User: What chemical problem does this site on the CZB domain-containing protein from Oceanospirillaceae pose for an antibody Fv?

Model: It is a largely helical surface where acidic and basic side chains lie among small hydrophobic patches, so a binder must cover the patches while accommodating the charges. All structures and binding effects here are computed, not measured.

User: These are the sequences, numbered sequentially along each chain.

Target: MCIVIDHSAADSFIESVKLDHVIWKNDVYRGIVTGKLNDFSALADHTSCRLGNWYYNGIGRDKYSQLPSFNSLDAPHERVHSSGLAAVEAARSGDMKSAASHLALMESASLEVATVLDRLNTEFKNS

Starting binder: VH: QVQLLESGGGLVQPGRSLRLSCAASGFTLNSYAMHWVRQPPGKGLEWVSGSGRKGVGAVYADSVKGRFTISRDSAKNSLHLQMNSLRVEDTALYYCAKENYYFAVSTGYYYYFDIWGQGTMVTVSS VL: AIRMTQSPSSLSASVGDRVTITCRASQSISSYLNWYQQKPGKAPNLLIYAASTLQSGVPSRFSGSGSGTDFTLTISSLQPEDFATYYCQQTNLYPFTFGGGTKVEIK

Heavy Val56 rests against the target's Tyr55, Tyr56, Arg61 and Phe70, with a backbone hydrogen bond to Arg61. How would tryptophan in its place affect the bound state?

Model: The bound state is predicted to be stabilised, and this candidate becomes the baseline. Tryptophan lies against the target's Tyr56 and Arg61, while heavy Lys54 loses its links to Tyr56 and Asp74. The broad ring may suit those aromatic and guanidinium surfaces enough to compensate.

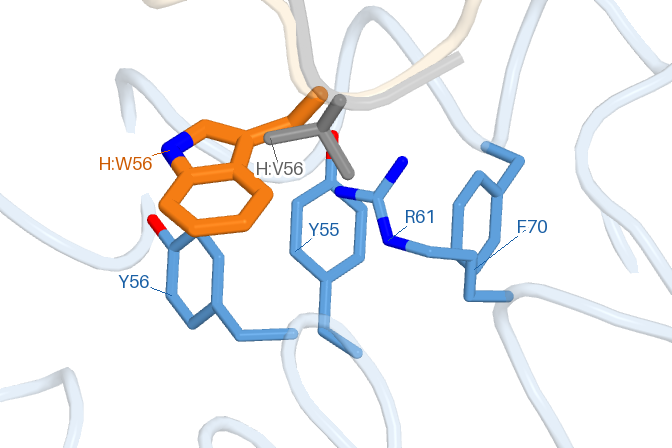
Tryptophan (orange) in place of heavy Val56 (gray), with target Tyr55, Tyr56, Arg61 and Phe70 (blue). Dashes in these pictures mark polar contacts in a single prediction; the text goes by what most predictions agree on, which may be fewer bonds.

User: Heavy Tyr109 touches the target's Ser72 and Val116 and hydrogen-bonds to Glu112. Is phenylalanine in its place bad news for binding?

Model: Yes, very bad news in the prediction, so tyrosine stays. No reliable binding arrangement emerges. Removing the hydroxyl may leave Glu112 without a partner.

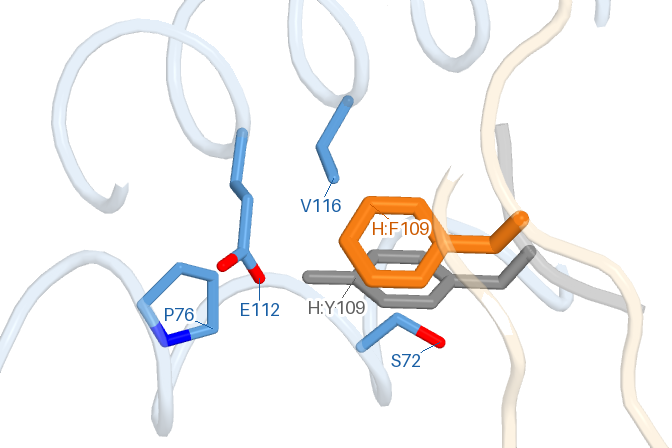
Phenylalanine in place of heavy Tyr109, with target Ser72, Pro76, Glu112 and Val116.

User: Would ordering glycine in place of that same Tyr109 give me a better binder?

Model: No, a worse one is expected. Glycine's backbone bonds to the target's Arg119, which gains contacts with heavy Tyr111 and light Thr91 but loses light Asn92. Both replacements lack the hydroxyl, though the contacts don't explain why losing the ring too costs less.

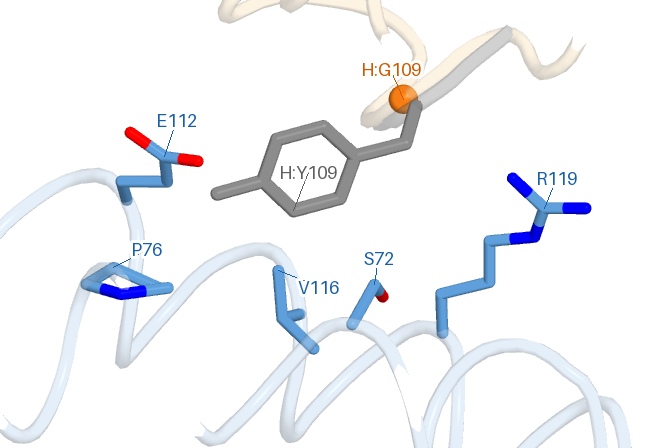
Glycine in place of heavy Tyr109, with target Ser72, Pro76, Glu112, Val116 and Arg119.

User: Heavy Arg53 forms salt bridges with the target's Asp74 and Glu78 and touches Ala75. Would valine in its place mature affinity?

Model: No, predicted affinity erodes. Valine only grazes Asn71. Heavy Lys54 regains Asp74, but a short nonpolar side chain probably serves this acidic patch poorly.

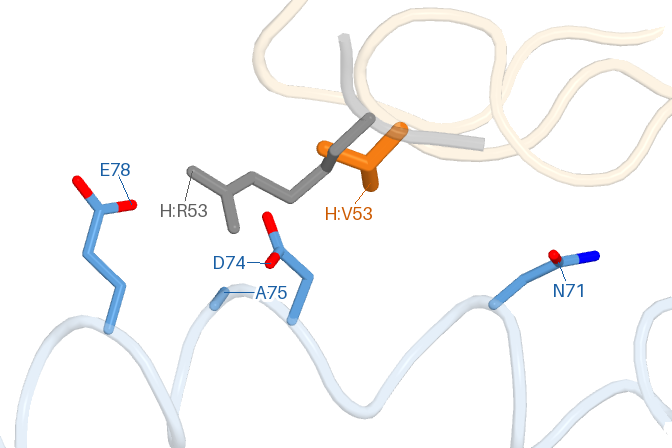
Valine in place of heavy Arg53, with target Asn71, Asp74, Ala75 and Glu78.

User: Light Phe96 sits against the target's Pro68. Could arginine in its place weaken the interaction?

Model: Yes, it is predicted to weaken it greatly, leaving no dependable model of the complex. Aromatic rings stack well on proline, and a charge is probably costly there.

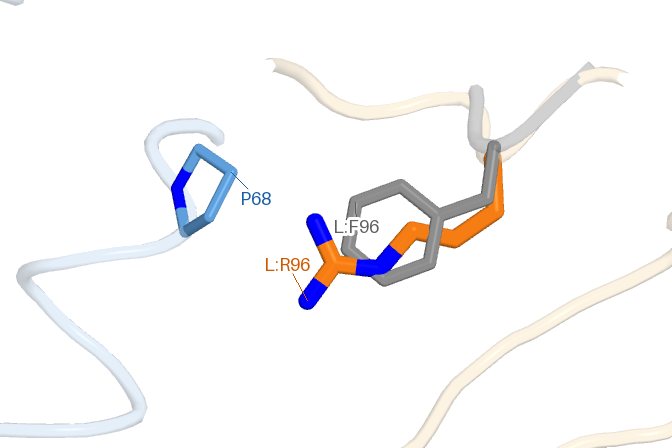
Arginine in place of light Phe96, overlaid on the baseline's pose with target Pro68.

User: Heavy Gly52 has no consistent contact with the target. What does serine in its place do to the bound state?

Model: The modelled bound state is stabilised, making this the baseline. Serine meets the target's Asn71, perhaps filling a small gap while stiffening CDR-H2.

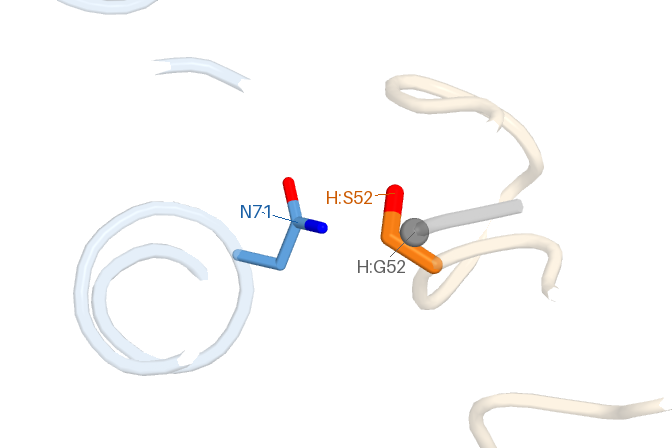
Serine in place of heavy Gly52, with target Asn71.

User: Consider a combined heavy-chain candidate: phenylalanine in place of both Arg53 and Tyr101, methionine in place of Thr107, and arginine in place of Tyr111. On the target, Arg53 holds Asp74, Ala75 and Glu78, Tyr101 skims Arg79, Thr107 skims Thr115 and Arg119, and Tyr111 touches and hydrogen-bonds to Pro68 and Ser72. Is this bad news?

Model: Yes, predicted binding is far worse, with no credible placement on the target. Lost salt bridges or a new charge near Pro68 could contribute, but no single change can be blamed.

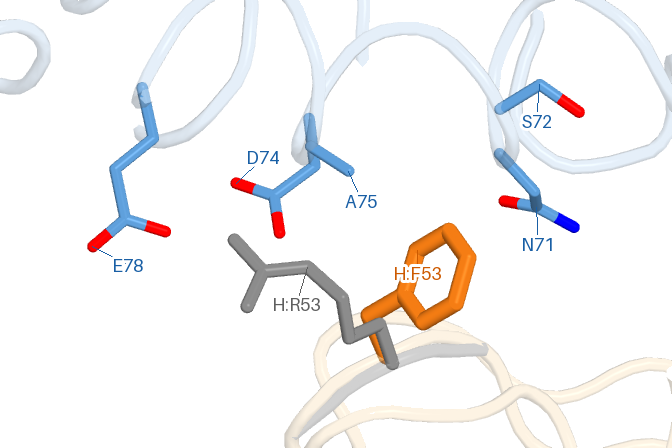
Phenylalanine in place of heavy Arg53, overlaid on the baseline's pose with target Asn71, Ser72, Asp74, Ala75 and Glu78.

User: Light Tyr32 leans on the target's Arg119. Would glutamate in its place give me a better binder?

Model: No, a worse one by prediction. Glutamate forms a salt bridge with Arg119, but light Asn92 loses its hydrogen bond there. The ion pair apparently cannot repay that loss and the missing ring.

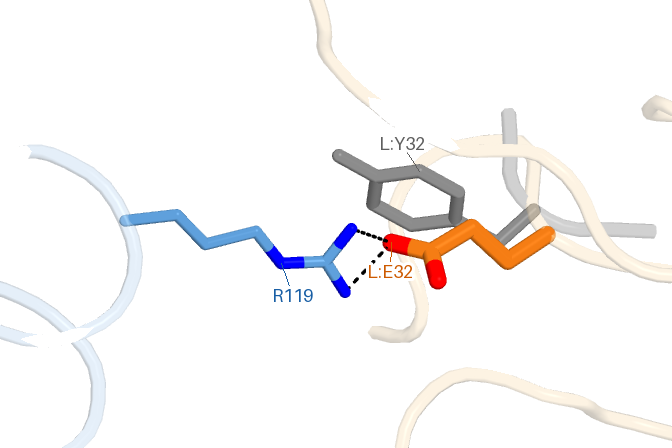
Glutamate in place of light Tyr32, with target Arg119.

User: Back at the contact with the target's Asp74, Ala75 and Glu78, would histidine in place of heavy Arg53 mature affinity?

Model: No, computed affinity stays about flat, and the baseline stands. Histidine hydrogen-bonds to Asp74 and keeps Ala75. Heavy Trp56 also bonds to Asp74, while heavy Phe103 and Tyr109 add packing on Leu111 and Glu112. Given valine's result, a polar partner for Asp74 may matter more than charge.

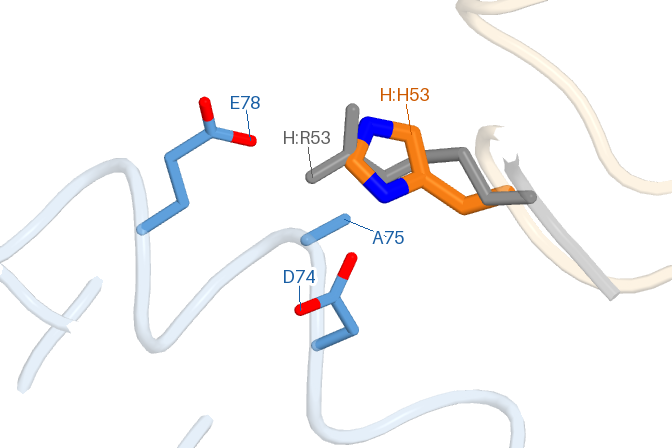
Histidine in place of heavy Arg53, with target Asp74, Ala75 and Glu78.

User: Suppose histidine in place of heavy Arg53 comes with proline in place of heavy Val105, leucine in place of heavy Tyr111, and phenylalanine in place of light Asn92. Val105 touches the target's Leu111 and bonds through its backbone to Thr115, Tyr111 holds Pro68 and Ser72, and Asn92 hydrogen-bonds to Arg119. Could this weaken the interaction?

Model: Unlikely; the prediction is stronger binding, and the whole set enters the baseline. Histidine again meets Asp74 and Ala75, proline keeps the target's Leu111, and the new leucine only brushes Pro68, Ser72 and Arg119. Light Phe92 bonds to Arg119 through its backbone and covers Thr122, Glu123 and Asn126. Heavy Tyr101 takes over the Glu112 hydrogen bond from heavy Tyr109. The wider coverage may help, but only histidine has a separate test, and that is neutral.

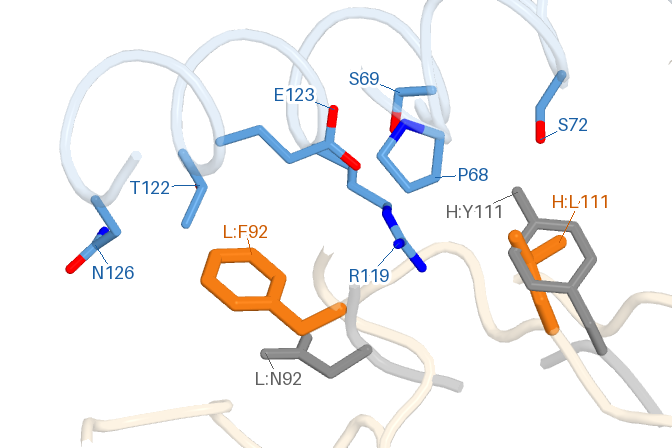
Phenylalanine in place of light Asn92 and leucine in place of heavy Tyr111, with target Pro68, Ser69, Ser72, Arg119, Thr122, Glu123 and Asn126.

User: Those contacts now include heavy Tyr101 bonding to the target's Arg79 and Glu112, and light Tyr94 covers Gln66, Leu67 and Pro68 while bonding to Asn71. How does the bound state fare with phenylalanine in place of heavy Tyr101, glutamate in place of heavy Leu111, tyrosine in place of light Phe92, and tryptophan in place of light Tyr94?

Model: It is predicted to be severely destabilised, with no trustworthy pose, so none is kept. Missing hydroxyls, added bulk or a buried charge could each be responsible.

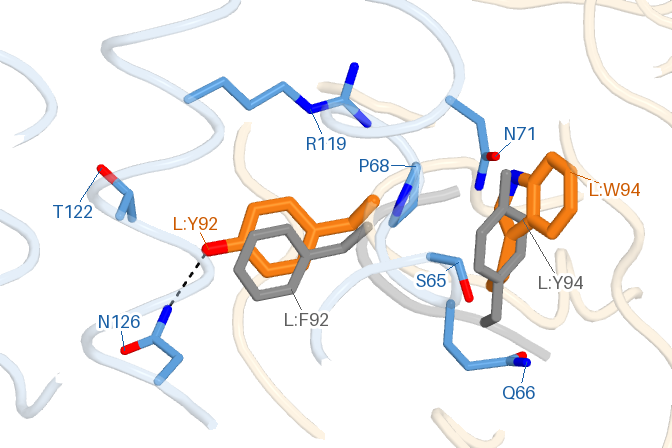
Tryptophan in place of light Tyr94 and tyrosine in place of light Phe92, with target Ser65, Gln66, Pro68, Asn71, Arg119, Thr122 and Asn126.

User: Light Leu93 nestles against the target's Glu123 and Ser127. Is asparagine in its place bad news?

Model: Yes, modelled binding worsens. Asparagine merely skims Gln66 and Pro68, light Phe92 loses Thr122 and Glu123, and heavy Tyr109 stops packing on Arg119. Leucine probably helps seat its neighbours.

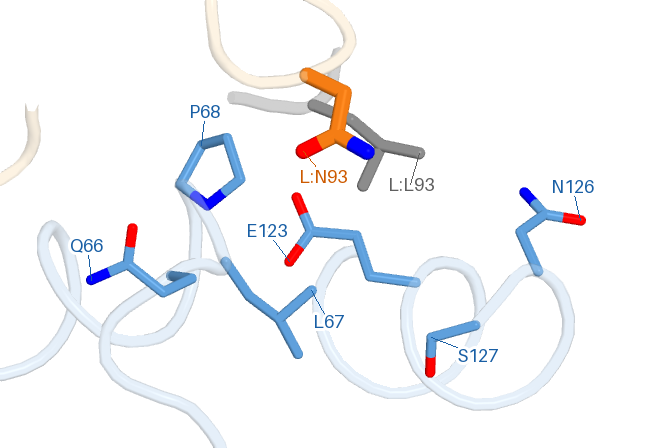
Asparagine in place of light Leu93, with target Gln66, Leu67, Pro68, Glu123, Asn126 and Ser127.

User: Heavy Ala104 hardly reaches the target's Thr115. Would arginine in its place give me a better binder?

Model: No, a roughly equivalent one is expected, so alanine stays. Arginine makes the same faint contact, and heavy Trp56 loses its packing on Asp74.

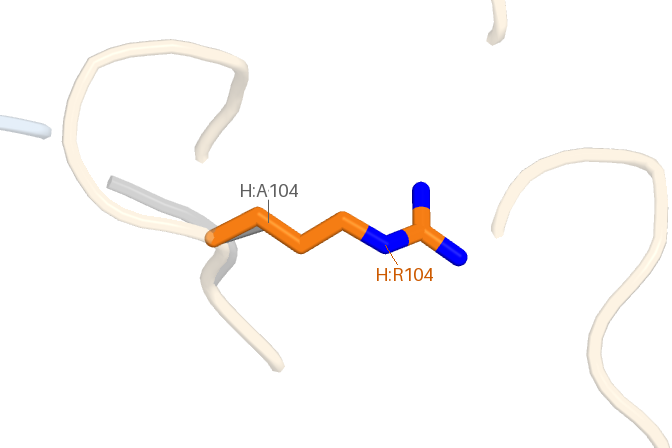
Arginine in place of heavy Ala104, with no target residue close enough to draw.

User: Would valine in place of heavy Ala104 mature affinity?

Model: No, predicted affinity stays about level, leaving the baseline unchanged. Valine also just brushes Thr115, suggesting this side chain faces mostly solvent.

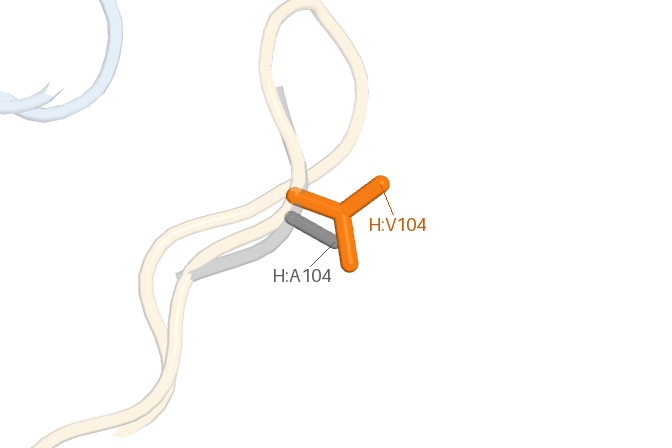
Valine in place of heavy Ala104, with no target residue close enough to draw.

User: Which design is best overall?

Model: The one with heavy Ser52, His53, Trp56, Pro105 and Leu111, plus light Phe92. It is predicted to bind far better than the start, with moderate confidence in its interface.

Final binder: VH: QVQLLESGGGLVQPGRSLRLSCAASGFTLNSYAMHWVRQPPGKGLEWVSGSSHKGWGAVYADSVKGRFTISRDSAKNSLHLQMNSLRVEDTALYYCAKENYYFAPSTGYYLYFDIWGQGTMVTVSS VL: AIRMTQSPSSLSASVGDRVTITCRASQSISSYLNWYQQKPGKAPNLLIYAASTLQSGVPSRFSGSGSGTDFTLTISSLQPEDFATYYCQQTFLYPFTFGGGTKVEIK

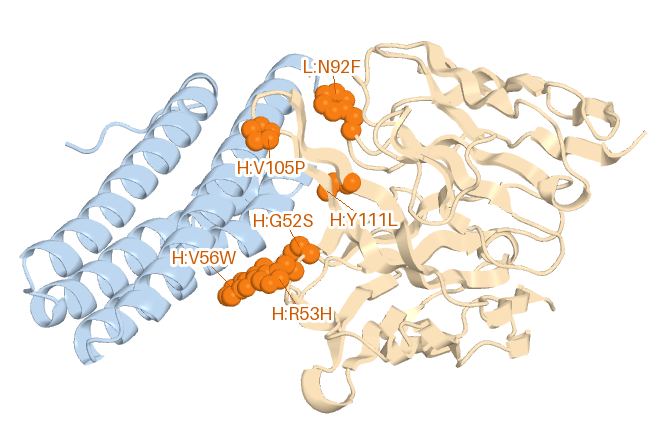
The final complex, target pale blue and binder pale orange, with changed side chains as orange spheres.

User: What does this target want from a binder?

Model: The predictions favor aromatic coverage: heavy Trp56 on the target's Tyr56, light Tyr94 and Phe96 around Pro68, and light Tyr32 on Arg119. Light Phe92 and hydrophobic Leu93 cover the helix end around Glu123, while heavy Phe103 and Pro105 cover the target's Leu111. Polar partners matter too: arginine or histidine at heavy 53 for Asp74, heavy Lys54 for Glu78, and a tyrosine hydroxyl for Glu112. Serine suits heavy 52 beside Asn71.

They disfavor charges replacing the rings at light 32 and 96, valine at heavy 53, phenylalanine or glycine at heavy 109, and asparagine at light 93. Enlarging heavy 104 brings no predicted gain.